The surface covered by the binder, on a DUF4325 domain-containing protein from Bacteroidota, was largely helical, with an adjoining strand and a short loop. The binder was a nanobody of 125 residues, and both chains were numbered sequentially, without an antibody numbering scheme. All structures and effects described here came from computation and not from experiment.

Target sequence: MIHLKVKDVIGTNLAVSTENGEKVYKEIEKNLNQGETVILDFYDISLIITAFLNAAIGSLFRDQKYTTKFLNENVLLKNIDSSDTQLFIEVINRAKEYFANKDFIDKNNQDSIYGKD

Starting nanobody: QVQLVESGGGSVQAGGSLRLSCAASGSTKDISAYGWFRQAPGKEREGVAALWLLFGITYYANSVKGRFTVSLDNAKNTVYLQMNSLKPEDTALYYCAADKSTDTIFGTKSGYEYWGQGTQVTVSA

Predicted complex (target, then binder):
Amino acid sequence: MIHLKVKDVIGTNLAVSTENGEKVYKEIEKNLNQGETVILDFYDISLIITAFLNAAIGSLFRDQKYTTKFLNENVLLKNIDSSDTQLFIEVINRAKEYFANKDFIDKNNQDSIYGKD
Amino acid sequence: QVQLVESGGGSVQAGGSLRLSCAASGSTKDISAYGWFRQAPGKEREGVAALWLLFGITYYANSVKGRFTVSLDNAKNTVYLQMNSLKPEDTALYYCAADKSTDTIFGTKSGYEYWGQGTQVTVSA
Repeated sequence: MIHLKVKDVIGTNLAVSTENGEKVYKEIEKNLNQGETVILDFYDISLIITAFLNAAIGSLFRDQKYTTKFLNENVLLKNIDSSDTQLFIEVINRAKEYFANKDFIDKNNQDSIYGKD
Repeated sequence: QVQLVESGGGSVQAGGSLRLSCAASGSTKDISAYGWFRQAPGKEREGVAALWLLFGITYYANSVKGRFTVSLDNAKNTVYLQMNSLKPEDTALYYCAADKSTDTIFGTKSGYEYWGQGTQVTVSA
């Protein structure tokens, strides 16, 4: 089991960039690929926006690489402020739907999940 | 199909505690979220707490934040609502709900699909 503090991974308490979201995603992916379960801890993060969450969390649904069951058993999010909860739920649900539909229609097109407008 | 059975309701003095249970049975492996709702006489049903299985995300209505805790025993398919520091305003019929694809905290698009019968909580001054 690996405990990842978001603030430590991105070096700031502002979770506001796609670049920093990708750093978090890569840390999660690395540890999952090593057979570890991951706790992702949002302690002391003062601002979170969709661009960050799409890159960090939304990317877990890309290419159907992980089943929902696998993610449920191996990734836990901690210390999410109640004011941010709806944002997390919306980002997660949009990513699930987006990638479930995208694999056959949009494979060769640009992807907003990769940090583009 | 999913069946939900609440238990643990009762009468308690203000300041006391109760723990509600909601046992889920049937085709439960596809459940993505549980919610606790309540309805006082003459009022509309309101959301109290929610739990998403994916990533273990929880939410609480402002009126219960810090006093109520939602949790899940996945092995028993049972969700709990621990209610502390109870107030007369918490008096209501409490319902457990579950859904396979809730996309908002309290299921505003299609609502929660599965509902229990409710358990009464009464808090006396």

At the outset, the binder's CDR2 made most of the contacts. Its Phe55 lay among the target's Ile57, Leu60, Phe61, Leu71, Val75, Leu77 and Ile92, with a backbone-to-backbone hydrogen bond to Leu77. Beside it, Leu54 met the target's Phe61, Thr68, Leu71 and Asn72.

The first variant was G56V/T102Y. The binder's Gly56, in CDR2, had grazed the target's Leu76, and Thr102, in CDR3, had formed a backbone hydrogen bond with the target's Asn93. When modeled, the pair appeared to impair binding. Tyr102 kept that bond and reached the target's Lys96, but Val56 found no stable partner and Leu54 lost the target's Leu71. Either larger side chain may have disturbed its loop.

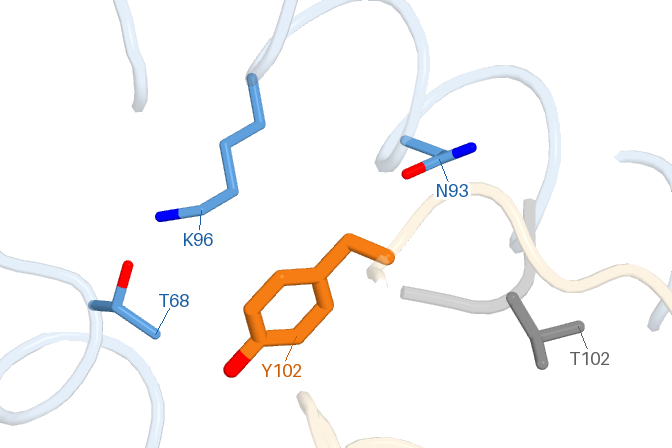
T102Y near Thr68, Asn93 and Lys96, with the old binder laid onto the new pose and the old side chain gray, the new one orange and target residues blue. Here and below, any dashes link polar atoms that lie close in one sampled model; a bond that most other predictions lack is treated as absent in the text.

In W52F/D103S/F106I, the outgoing CDR2 residue Trp52 had rested on the target's Ile89. In CDR3, Asp103 had only brushed the target's Asn93, and Phe106 had made no lasting contact. These changes made for a better predicted binder and were carried forward. Phe52 now met the target's Ile89, Ile92 and Asn93, while Ser103 remained peripheral. Ile106 also lay against Ile89, and both it and Thr104 formed backbone hydrogen bonds with the target's Gln86. Smaller hydrophobic groups may have fitted this helix more closely, although no single change could be credited.

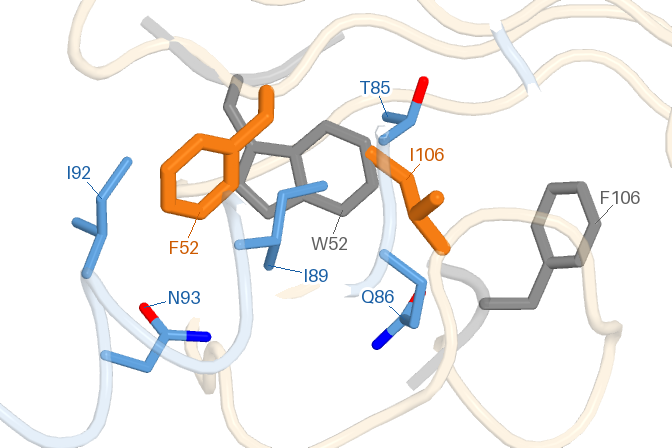
W52F and F106I beside the target's Thr85, Gln86, Ile89, Ile92 and Asn93.

T58E replaced a CDR2 threonine that had lightly touched the target's Thr85. The variant was predicted to outperform the best design so far and took its place. Glu58 made only faint contact with the target's Lys78 and Thr85, so the gain may have reflected attraction between the acid and the nearby lysine.

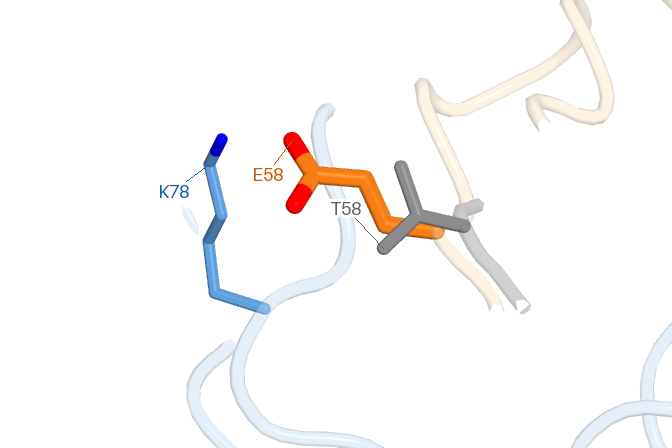
T58E and the target's Lys78.

G56L/E58Q/I106T altered the binder's Gly56, which had skirted the target's Leu76 and Leu77, and Glu58, near Lys78 and Thr85. It also replaced Ile106, which had lain on the target's Thr85 and Ile89 with a backbone bond to Gln86. In the model, the combination greatly weakened binding. Leu56 packed against Leu76 and Thr106 hydrogen-bonded to Gln86, but position 106 lost its hydrophobic contacts, Gln58 no longer approached Lys78, and Phe52 left the target's Ile92. These losses plausibly outweighed the additions.

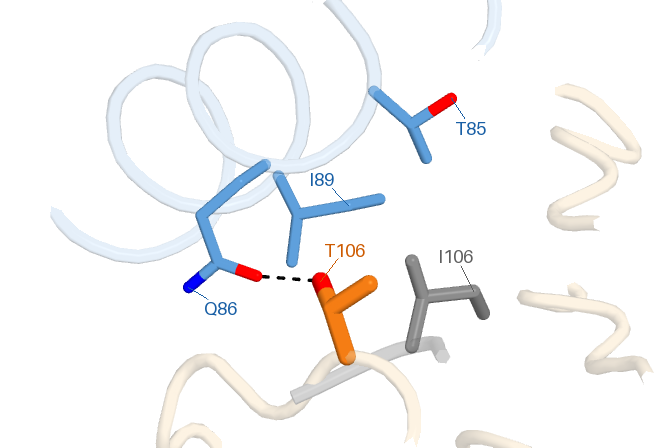
I106T beside the target's Thr85, Gln86 and Ile89.

T102N exchanged the binder threonine that had formed a backbone bond with the target's Asn93. It yielded a poorer predicted binder. That bond survived, and Glu58 even formed a salt bridge with the target's Lys78. However, Phe52 lost the target's Ile92 and Thr104 lost its bond to Gln86, suggesting a less favorable seating on the helix.

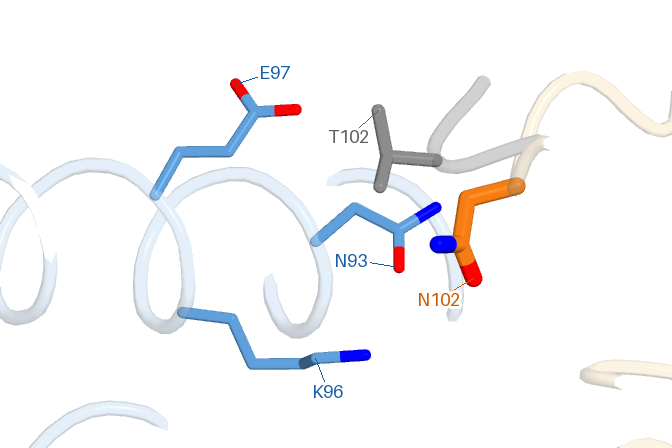
T102N near the target's Asn93, Lys96 and Glu97.

T102D/I105D placed acids at the same position and at the CDR3 residue Ile105, which had scarcely reached the target's Gln86. This variant was predicted to outperform the best design so far by a wide margin, and both changes were kept. Asp102 retained the bond to Asn93, and Asp105 stayed at the margin. Elsewhere, Glu58 bridged to the target's Lys78, the binder's Ile57 reached Thr85, and Thr104 settled on Ile89, while both backbone bonds to Gln86 disappeared. The acids' own contacts did not explain the gain.

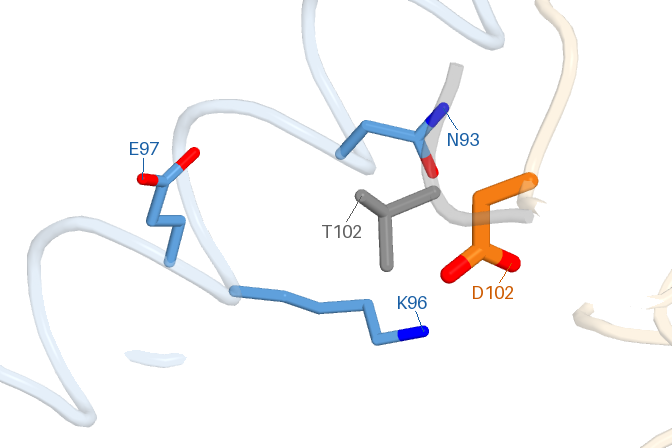
T102D near the target's Asn93, Lys96 and Glu97.

D102N/T104F changed Asp102, bonded to the target's Asn93, and the CDR3 residue Thr104, which had rested on the target's Ile89 and Glu90. The modeled effect was to impair binding. Asn102 kept the backbone bond, and Phe104 touched Gln86 as well as Ile89 and Glu90. The ring thus added contact without benefit, perhaps because it suited these partly polar surroundings poorly.

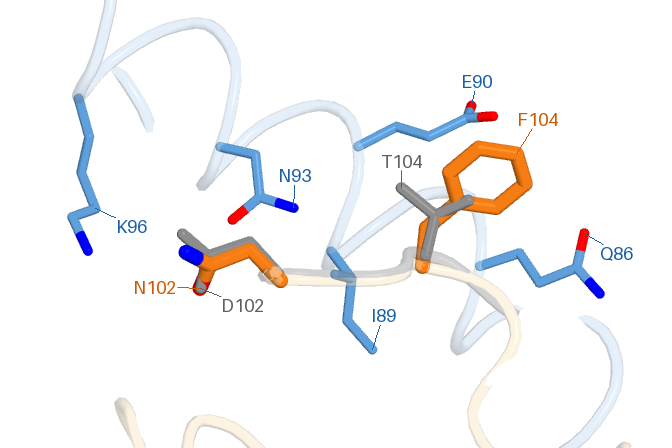
T104F and D102N beside the target's Gln86, Ile89, Glu90, Asn93 and Lys96.

T104F alone removed the same threonine from the target's Ile89 and Glu90. It made for a much worse predicted binder. Phe104 kept Glu90 and gained a backbone bond to Gln86, but lost Ile89. With the change isolated, the likely reading was that a small polar side chain fitted this stretch of helix better than a bulky ring.

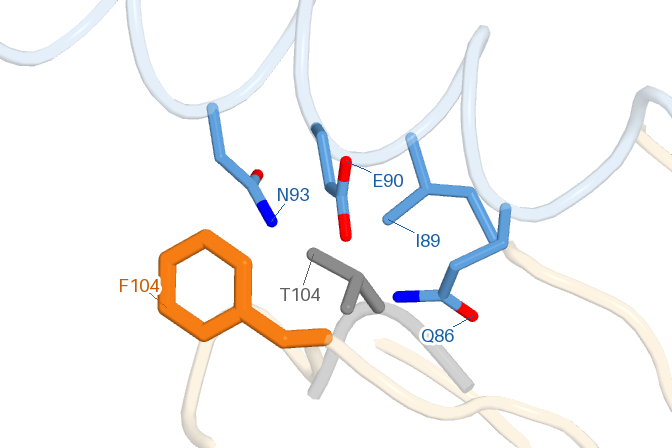
T104F beside the target's Gln86, Ile89, Glu90 and Asn93.

T108L changed a CDR3 threonine that had no persistent contact with the target. The variant was predicted to fall far short of the best design so far. Leu108 made no such contact either, yet the binder's Ile57 lost the target's Leu77, Ile80 and Thr85, while Tyr59 moved onto Thr85 and Ile89. The effect seemed indirect, possibly passing through the shape of CDR3 to the placement of CDR2.

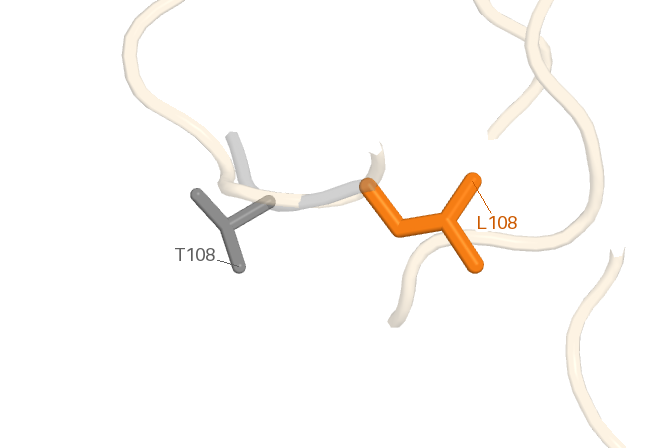
T108L, with the old binder laid onto the new pose and no target residue close enough to be drawn.

F55W/G56F/I57W enlarged three consecutive CDR2 residues. Phe55 had filled the target's hydrophobic pocket, Gly56 had bordered its Leu76 and Leu77, and the binder's Ile57 had covered Leu77, Ile80 and Thr85. Modeling indicated severely impaired binding. No reliable pose emerged, so new contacts could not be assigned. The three large aromatic groups together probably exceeded the available space.

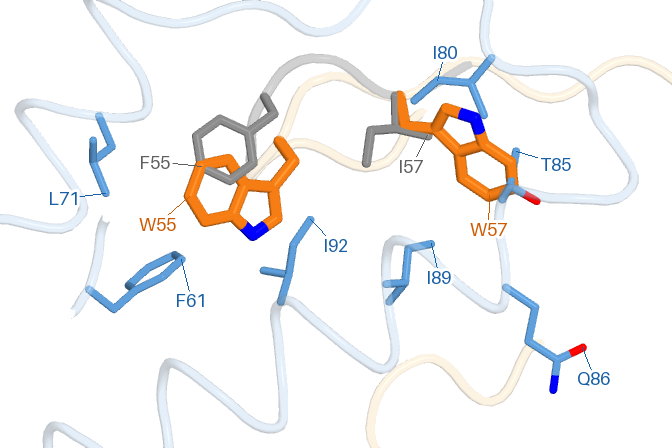
F55W and I57W laid onto the earlier design's pose, among the target's Phe61, Leu71, Ile80, Thr85, Gln86, Ile89 and Ile92.

Y59S shortened a CDR2 residue that had leaned on the target's Ser82. The result was a far poorer predicted binder. Ser59 only grazed the target's Thr85, and the salt bridge between the binder's framework Lys65 and the target's Asp81 vanished. The tyrosine ring had probably steadied this edge of the interface.

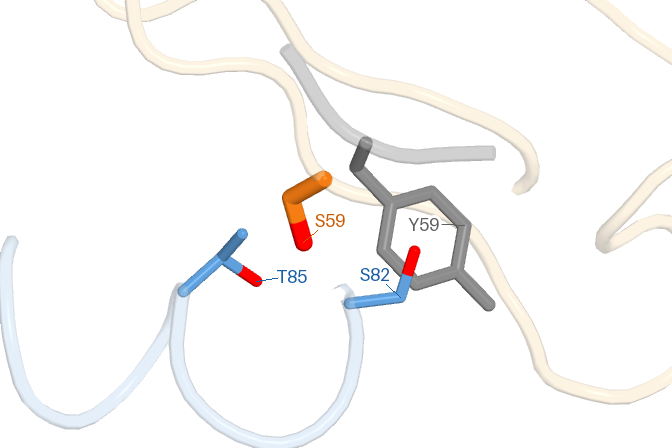
Y59S near the target's Ser82 and Thr85.

D102N alone neutralized the binder aspartate bonded to the target's Asn93. The variant was predicted to perform much like the best design so far, which was retained. The backbone bond persisted, and the charge seemed dispensable. This variant differed from the earlier T102N variant only in carrying Asp105, which pointed to I105D as a major source of the gain from T102D/I105D.

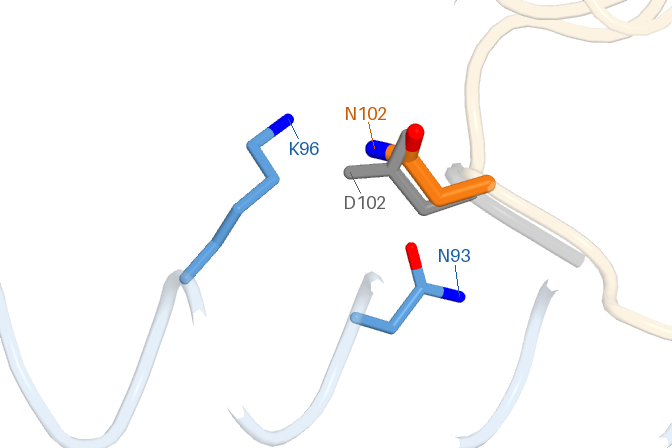
D102N near the target's Asn93 and Lys96.

T104F/D105L replaced the binder's Thr104, seated on the target's Ile89 and Glu90, and Asp105, at the fringe of Gln86. In the model, the pair sharply reduced binding. Phe104 shifted to the target's Asn93, Leu105 remained marginal, and Glu58 lost its salt bridge to Lys78. Since T104F had been damaging alone, the leucine's share was uncertain.

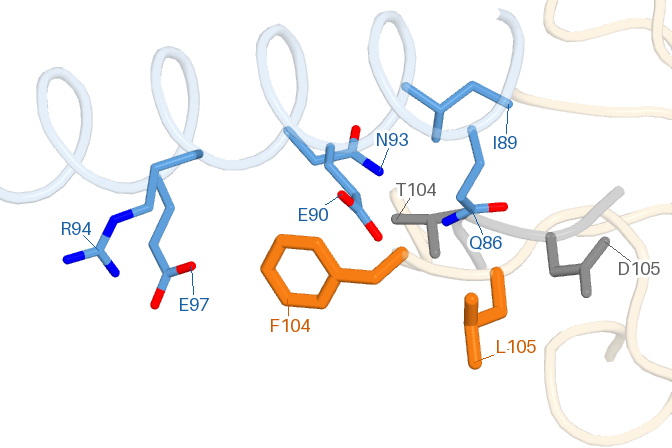
T104F and D105L near the target's Gln86, Ile89, Glu90, Asn93, Arg94 and Glu97.

T104F/T108L again altered the threonine on the target's Ile89 and Glu90, together with Thr108, which had no steady partner. This made for a much weaker predicted binder. Phe104 met the target's Ile89 and Ile92 and formed a backbone bond with Asn93. However, the binder's Ile57 lost Leu77, Ile80 and Thr85, as with T108L alone, suggesting the same indirect disturbance.

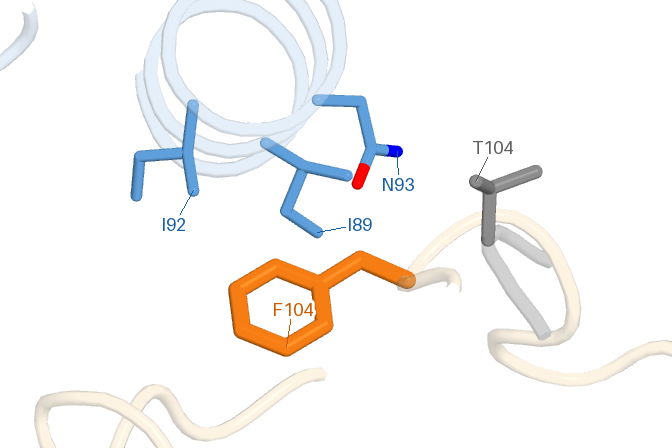
T104F near the target's Ile89, Ile92 and Asn93, with the old binder laid onto the new pose.

I106L substituted an isomer for the binder isoleucine resting on the target's Ile89. The variant was predicted to underperform the best design so far. Leu106 still met Ile89, but the binder's Leu54 lost the target's Phe61. The different branching may have shifted the fit, although the local contacts offered no explanation.

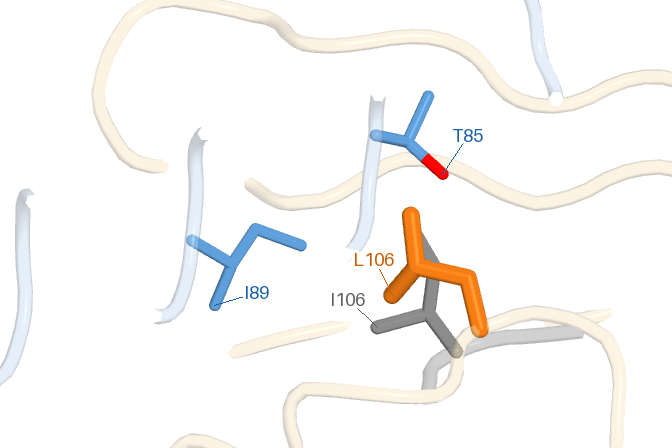
I106L beside the target's Thr85 and Ile89.

The best design overall carried W52F/T58E/T102D/D103S/I105D/F106I. It was predicted to bind far better than the starting nanobody, with a confidently modeled interface.

Final nanobody: QVQLVESGGGSVQAGGSLRLSCAASGSTKDISAYGWFRQAPGKEREGVAALFLLFGIEYYANSVKGRFTVSLDNAKNTVYLQMNSLKPEDTALYYCAADKSDSTDIGTKSGYEYWGQGTQVTVSA

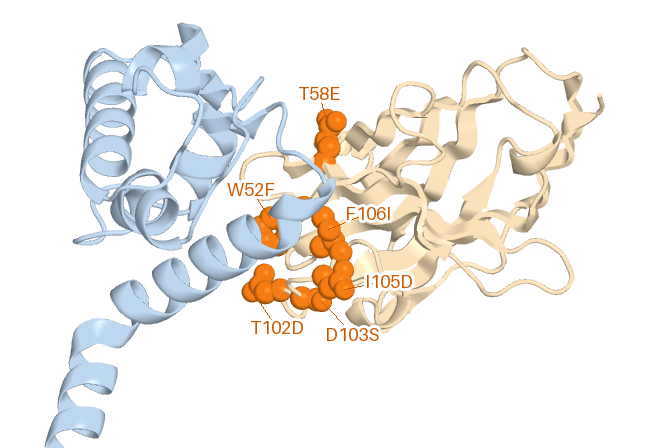
The whole final complex, with the target pale blue, the binder pale orange and side chains that differ from the start as orange spheres.

Taken together, the predictions favored a compact hydrophobic CDR2 core, with Phe55 in the target's pocket and backbone-bonded to Leu77, flanked by the binder's Leu54 and Ile57. The target's Ile89 was best covered by the binder's Phe52, a small Thr104 and a β-branched Ile106. At the edge, the favored arrangement paired the binder's Glu58 with the target's Lys78 and its Lys65 with Asp81, and kept an aromatic Tyr59 against Ser82. In CDR3, the predictions preferred aspartate to isoleucine at position 105, and with it in place, either aspartate or asparagine served at position 102 opposite the target's Asn93. They disfavored phenylalanine at binder position 104, leucine at 106 or 108, serine at 59, and combined bulk at 55 to 57. Every variant that enlarged Gly56 was also predicted to bind less well, although that change was never tested alone.